# A nanobody against a RelE/ParE family toxin

The surface covered by this nanobody lay on a type II toxin-antitoxin RelE/ParE family toxin from Actinomycetes. It comprised a strand near the toxin's N terminus and the neighbouring helices, with exposed hydrophobic side chains bordered by charged ones.

Target sequence: MRDYQTVLTAAALRSLRSVPPRVAEPLVAFIFGSLADAPRRRGKPLQRELEGRWSARRGDYRIVYRLDEDTKTMCLLKIDHRADMYRPR

Starting nanobody: QVQLVETGGGLVQPGGSLRLSCTASGFTFSIYVMTWYRQAPGKQRELVAVITGAGDFINYTDSVRGRFTISRDNTKNMVYLQMNSLKPEDTAVYYCNVAGNKSWGQGTQVTVSS

All structures and binding outcomes were computational estimates, and none was measured. Numbering runs sequentially along each chain, without an antibody scheme, and the CDRs are the nanobody's three variable loops. Every candidate was made from, and compared with, the best design so far, called the baseline.

## 1. Positions 57, 101 and 103

With phenylalanine 57 to leucine, asparagine 101 to glutamate and serine 103 to arginine, predicted affinity came out far behind the starting design. No reliable binding arrangement emerged. In the binder's CDR2, Phe57 had rested against target Leu13, Leu16 and Val28, a hydrophobic patch that leucine might fill less fully. The two CDR3 positions had only grazed the target, though Glu101 may have brought negative charge near target Asp3.

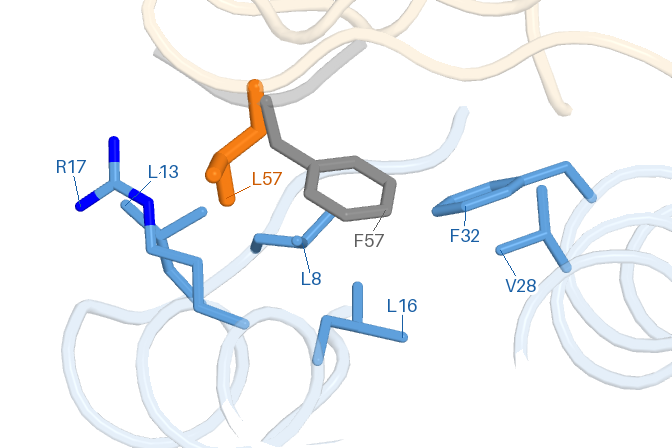
Phenylalanine 57 to leucine, overlaid on the earlier pose near target Leu13, Leu16 and Val28, with the old side chain gray, the new one orange and target residues blue. Only one of the repeated predictions is pictured each time, with dashes for its possible hydrogen bonds; only those that persist from model to model count as bonds in the text.

## 2. Positions 52 and 100

According to the prediction, threonine 52 to phenylalanine and glycine 100 to valine made the binder much worse at holding the target. The complex could not be modelled with confidence. Binder Thr52 had leaned on target Leu8, while Gly100 lay in CDR3, lightly brushing target Asp3, Tyr4, Thr6, Ala36 and Asp37. Both substitutions added bulk, so crowding at either site was plausible.

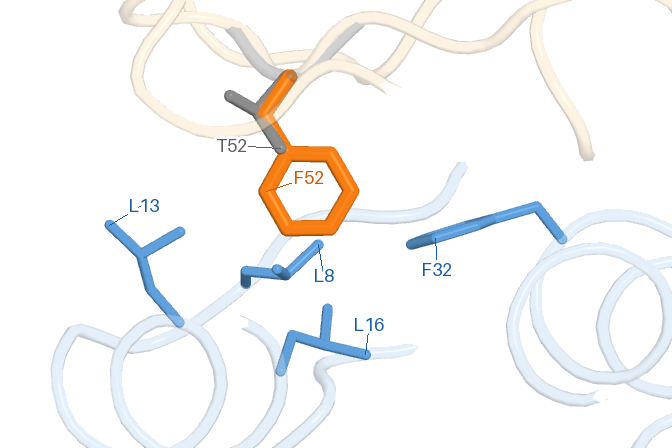
Threonine 52 to phenylalanine, overlaid on the earlier pose near target Leu8, Leu13 and Phe32.

## 3. Positions 57, 100 and 102

Once phenylalanine 57 to tryptophan, glycine 100 to isoleucine and lysine 102 to asparagine were introduced, the modelled interaction weakened sharply. The binder's placement became uncertain. Its Lys102, in CDR3, had lain against target Asp3 and Asp37 and hydrogen-bonded to both. Asparagine removed a positive charge suited to that acidic pair, while the other substitutions enlarged residues already next to the target.

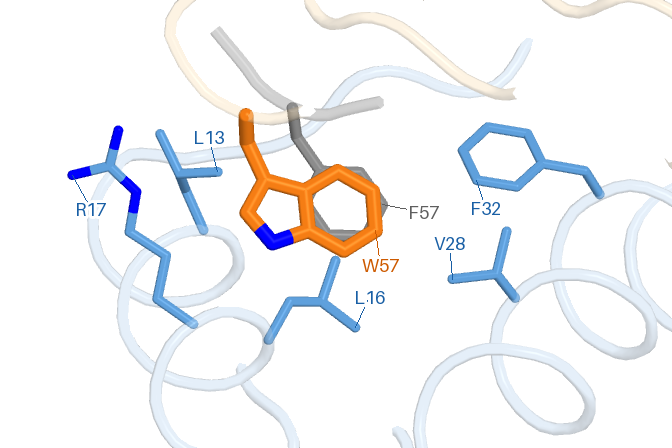
Phenylalanine 57 to tryptophan, with target Leu13, Leu16, Val28 and Phe32.

## 4. Positions 32, 52 and 101

The binder with tyrosine 32 to serine, threonine 52 to serine and asparagine 101 to valine was expected to bind more avidly than the baseline. In CDR1, Tyr32 had covered target Gln5 and Val7 and hydrogen-bonded to Thr73. Serine gave up those contacts for a hydrogen bond to target Gln5.

Binder Ser52 now only skimmed target Leu8, but binder Val33 gained contact with that leucine, and Val101 stayed peripheral. Smaller side chains may have let the binder settle better against the strand, although no substitution was tested alone. All three were carried into the new baseline.

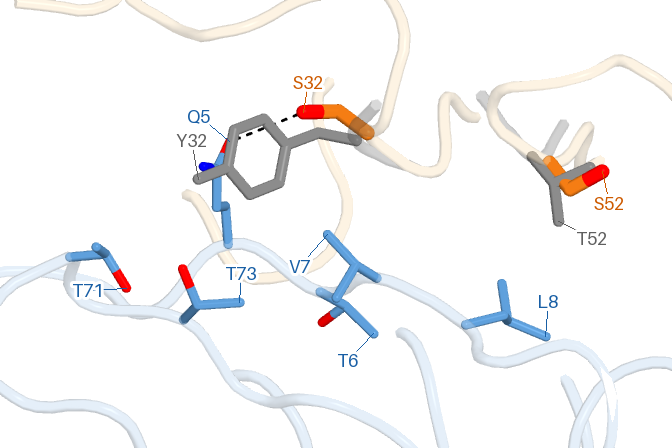
Tyrosine 32 to serine and threonine 52 to serine, with target Gln5, Val7, Leu8 and Thr73.

## 5. Positions 27, 56 and 102

After phenylalanine 27 to asparagine, aspartate 56 to methionine and lysine 102 to tyrosine, the binder showed a large loss in predicted affinity. No dependable pose was found. In the baseline, binder Lys102 formed a salt bridge with target Asp3, which neutral tyrosine could not reproduce. Binder Asp56 had touched target Leu13 and made a backbone hydrogen bond to Arg17, whereas Phe27 had hardly reached target Gln5. The lost charge was one possible cause.

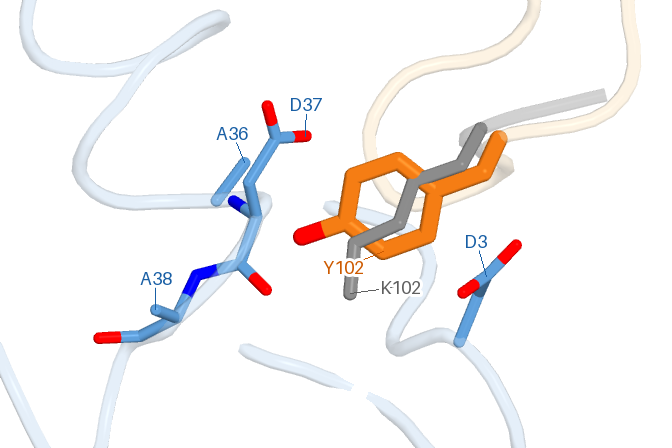
Lysine 102 to tyrosine, overlaid on the earlier pose near target Asp3, Ala36 and Asp37.

## 6. Positions 31, 57 and 99

Set against the baseline, the candidate with isoleucine 31 to leucine, phenylalanine 57 to methionine and alanine 99 to tyrosine fell far behind in computed affinity. Its position on the target was unresolved. Binder Ala99 had paired its backbone with target Thr6 while touching Phe32, a close approach that probably left little room for tyrosine. Methionine also removed the binder's ring from the hydrophobic patch. The change to Ile31, which had contacted target Val7, was conservative.

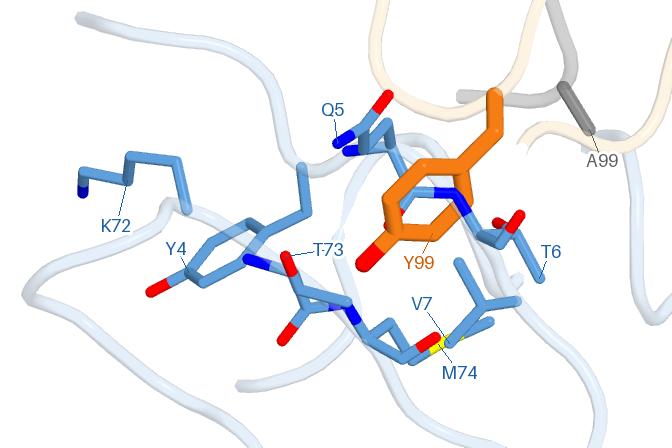
Alanine 99 to tyrosine, overlaid on the earlier pose near target Gln5, Thr6 and Val7.

## 7. Positions 31, 99 and 102

Isoleucine 31 to phenylalanine, alanine 99 to methionine and lysine 102 to arginine were predicted to leave the binder with a much poorer hold. Again there was no trustworthy pose. Arginine preserved the charge facing target Asp3 and Asp37, so keeping that charge was not sufficient here. All three side chains grew, and any could have disturbed the fit, including Met99 at the backbone pairing with target Thr6.

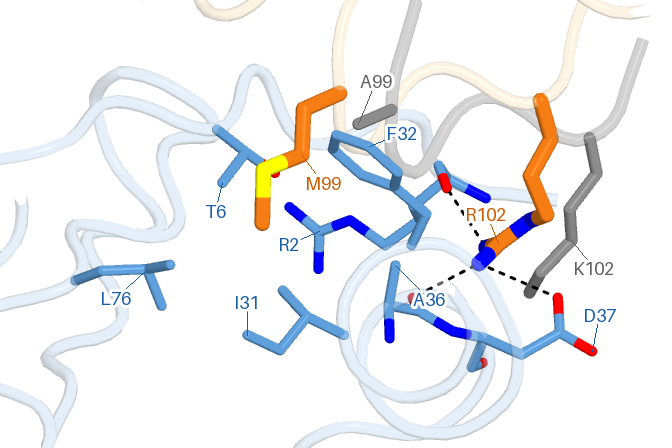
Lysine 102 to arginine and alanine 99 to methionine, with target Thr6, Phe32 and Asp37.

## 8. Positions 52, 98 and 100

With serine 52 to threonine, valine 98 to threonine and glycine 100 to leucine, the computed interaction became far weaker. The model offered no convincing complex. Binder Thr52 had been accommodated beside target Leu8 in the starting design, and Val98 made only glancing contact with target Gln5. Suspicion therefore fell on Gly100, whose lack of a side chain may have let CDR3 fit between strand and helix.

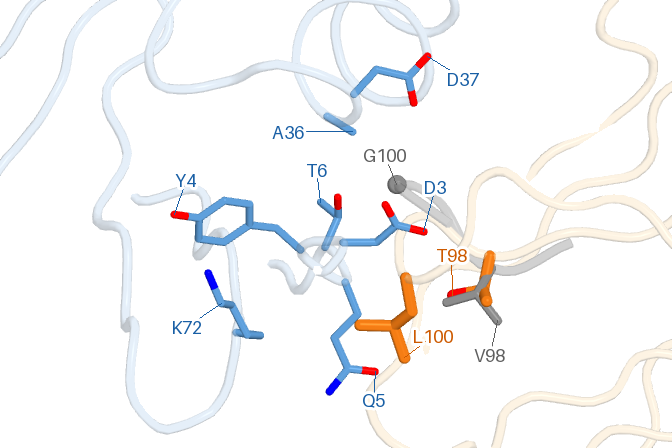
Glycine 100 to leucine and valine 98 to threonine, overlaid on the earlier pose near target Gln5, Thr6 and Ala36.

## 9. Positions 27 and 57

The candidate carrying phenylalanine 27 to glutamate and phenylalanine 57 to leucine was expected to bind far less avidly than the baseline. This time the contacts could be read. Binder Leu57 still met target Leu13 and Leu16, but touched Phe32 in place of Val28. Binder Glu27 made no consistent contact, and the salt bridge from Lys102 to target Asp3 disappeared. Leucine could thus occupy the patch, but one or both substitutions apparently disturbed the wider interface.

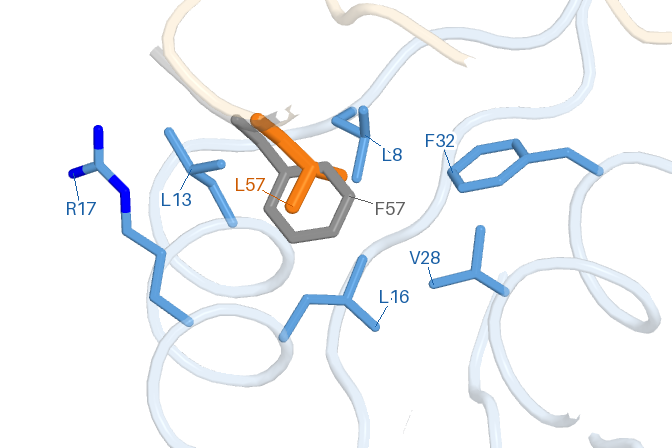
Phenylalanine 57 to leucine, with target Leu13, Leu16, Val28 and Phe32.

## 10. Positions 56, 100 and 102

Following aspartate 56 to tryptophan, glycine 100 to methionine and lysine 102 to asparagine, predicted affinity dropped steeply. No clear binding mode remained. The candidate put a bulky ring where the binder had met target Leu13 and Arg17, filled the space at Gly100, and removed the charge paired with target Asp3. These possible costs could not be separated.

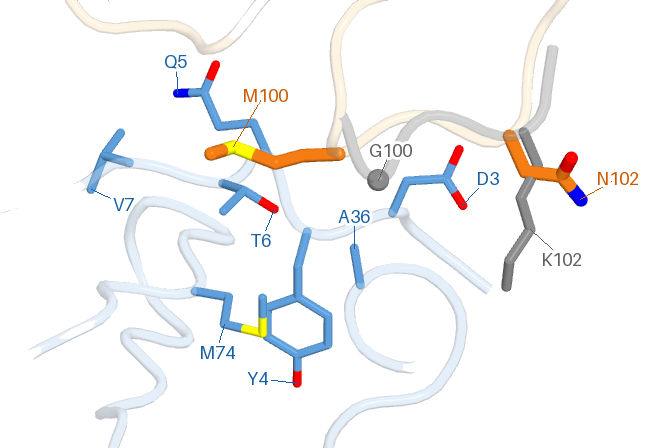
Glycine 100 to methionine and lysine 102 to asparagine, overlaid on the earlier pose near target Asp3, Tyr4 and Thr6.

## 11. Positions 50, 52 and 101

The modelled affinity with valine 50 to threonine, serine 52 to lysine and valine 101 to phenylalanine came out far below the baseline. The binder could not be placed reliably. Its Val50, in CDR2, had nestled against target Val28 and Phe32, where a threonine hydroxyl would probably lack a partner. Lysine likewise seemed ill suited to the neighbourhood of target Leu8, and Phe101 added bulk where contact had been faint.

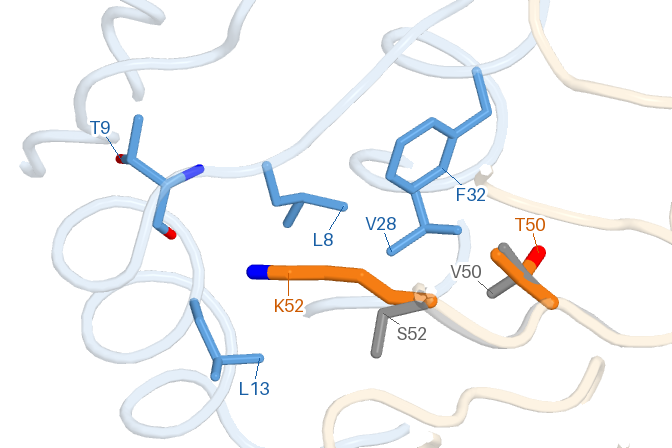
Serine 52 to lysine and valine 50 to threonine, overlaid on the earlier pose near target Leu8, Val28 and Phe32.

## 12. Positions 32 and 100

By the prediction, serine 32 to phenylalanine and glycine 100 to threonine greatly loosened the binder's hold. The resulting pose was unreliable. Phenylalanine could not supply the side-chain hydrogen bond that binder Ser32 had offered target Gln5. However, the starting design had accommodated a ring there, which suggested that even a modest, polar replacement for Gly100 might be troublesome.

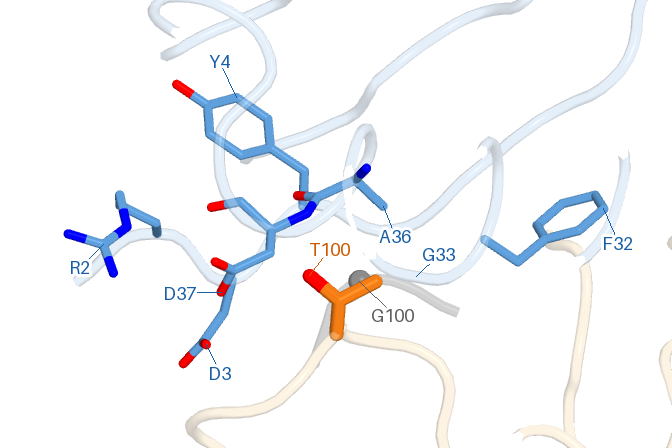
Glycine 100 to threonine, with target Asp3, Tyr4, Phe32, Ala36 and Asp37.

## 13. Positions 56 and 57

When aspartate 56 to tyrosine and phenylalanine 57 to leucine were introduced, the predicted interaction weakened greatly. No credible arrangement was obtained. Both residues sat where CDR2 met target Leu13, and a ring at binder position 56 did not make up for removing the one at 57. Losing the aspartate's negative charge near target Arg17 may also have mattered.

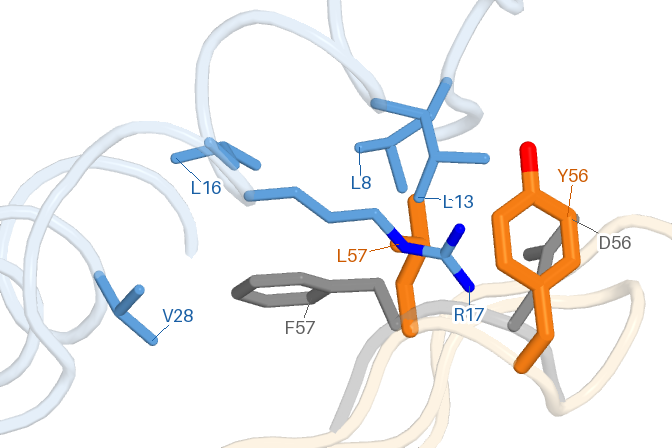
Phenylalanine 57 to leucine and aspartate 56 to tyrosine, overlaid on the earlier pose near target Leu13, Leu16 and Arg17.

## 14. Positions 53 and 54

With glycine 53 to serine and alanine 54 to glutamate, the binder was expected to bind more avidly than the baseline. Neither CDR2 position touched the target consistently, before or after. Elsewhere, binder Phe57 gained contact with target Arg17 and framework Asp62 formed a salt bridge with target Arg22, while binder Ser32 lost its hydrogen bond to target Gln5. The effect seemed indirect, perhaps through the shape of the loop. Both substitutions were kept in the baseline.

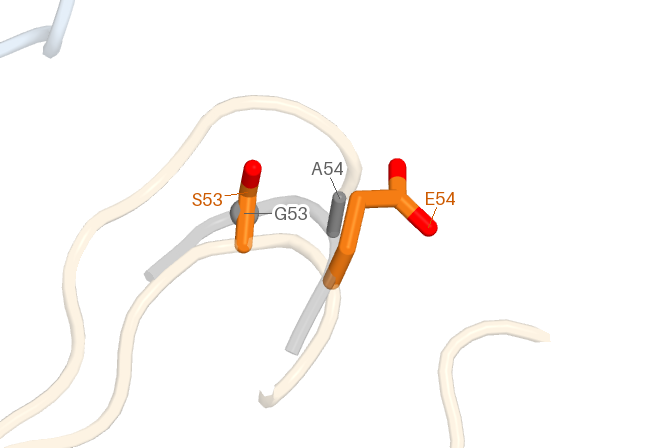
Glycine 53 to serine and alanine 54 to glutamate, with no target residue close enough to be drawn.

## 15. Positions 29, 31 and 34

After phenylalanine 29 to serine, isoleucine 31 to leucine and methionine 34 to arginine, the binder showed a gain in predicted affinity over the baseline. Unlike Phe29, binder Ser29 reached target Gln5, through a backbone hydrogen bond. Binder Leu31 kept the contact with target Val7, and position 34 still had no stable target contact.

The binder's Phe27 also gained a backbone hydrogen bond to target Gln5, Ser32 recovered its bond to that residue, and Val33 regained backbone pairing with target Thr6. Binder Phe57 lost contact with target Arg17, and Asp62 stopped pressing on target Glu25. CDR1 appeared better aligned with the strand, and all three substitutions joined the baseline.

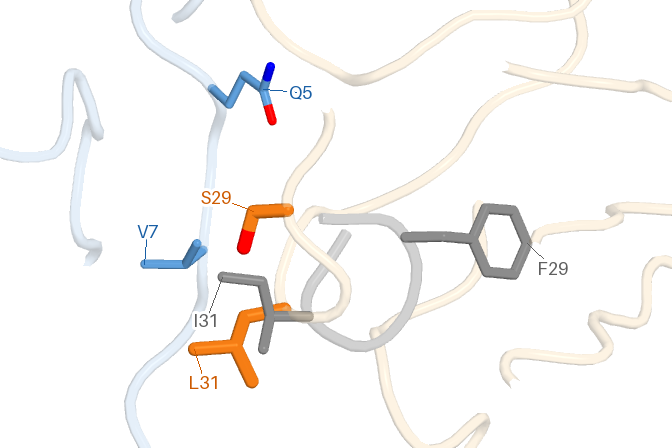
Isoleucine 31 to leucine and phenylalanine 29 to serine, with target Gln5 and Val7.

## 16. Positions 32, 33 and 100

For serine 32 to glutamate, valine 33 to isoleucine and glycine 100 to isoleucine, computed affinity finished far behind the baseline. No well-defined complex was predicted. Binder Val33 had paired with the backbone of target Thr6 while fitting against Leu8 and Phe32, so even one extra carbon may have crowded it. Glutamate replaced the binder's small partner for target Gln5, and Gly100 again acquired a side chain.

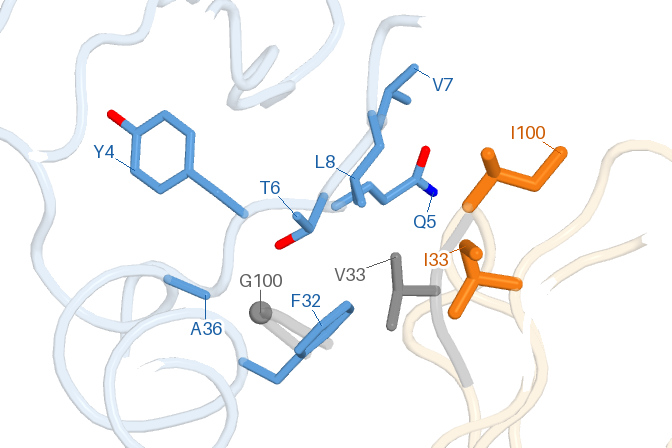
Valine 33 to isoleucine and glycine 100 to isoleucine, with target Thr6, Leu8, Phe32 and Ala36.

## The final design

The best design was candidate 15, which included the substitutions from candidates 4 and 14. It had a confidently modelled interface and was predicted to bind far better than the starting nanobody.

Final sequence: QVQLVETGGGLVQPGGSLRLSCTASGFTSSLSVRTWYRQAPGKQRELVAVISSEGDFINYTDSVRGRFTISRDNTKNMVYLQMNSLKPEDTAVYYCNVAGVKSWGQGTQVTVSS

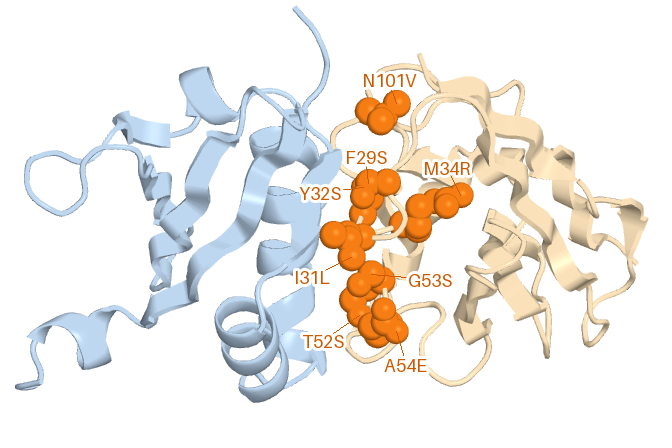
The whole final complex, with the target pale blue, the binder pale orange and the side chains that differ from the start as orange spheres.

## What the target wanted from a binder

Along the strand, the predictions favored close backbone pairing. Binder Val33 and Ala99 bonded to target Thr6, and both kept compact hydrophobic side chains against target Phe32. Binder Ser29, Ser32 and the backbone of Phe27 hydrogen-bonded to target Gln5, while an aliphatic residue at binder position 31 covered target Val7.

On the helices, they favored aromatic Phe57 against target Leu13, Leu16 and Val28, supported by nonpolar Val50 and Leu47. At the edges, binder Asp56 lay by target Arg17, framework Thr61 hydrogen-bonded to target Glu25, and positively charged Lys102 met target Asp3 and Asp37.

The changes to avoid were any tested side chain at binder Gly100, added bulk at positions 33, 52 or 99, and replacement of Asp56, Phe57 or Lys102. Each appeared only in candidates predicted to bind far worse, though always alongside other substitutions, so individual blame remained an inference. Overall, the predictions favored preserving these anchors and adjusting the CDR1 and CDR2 residues around them.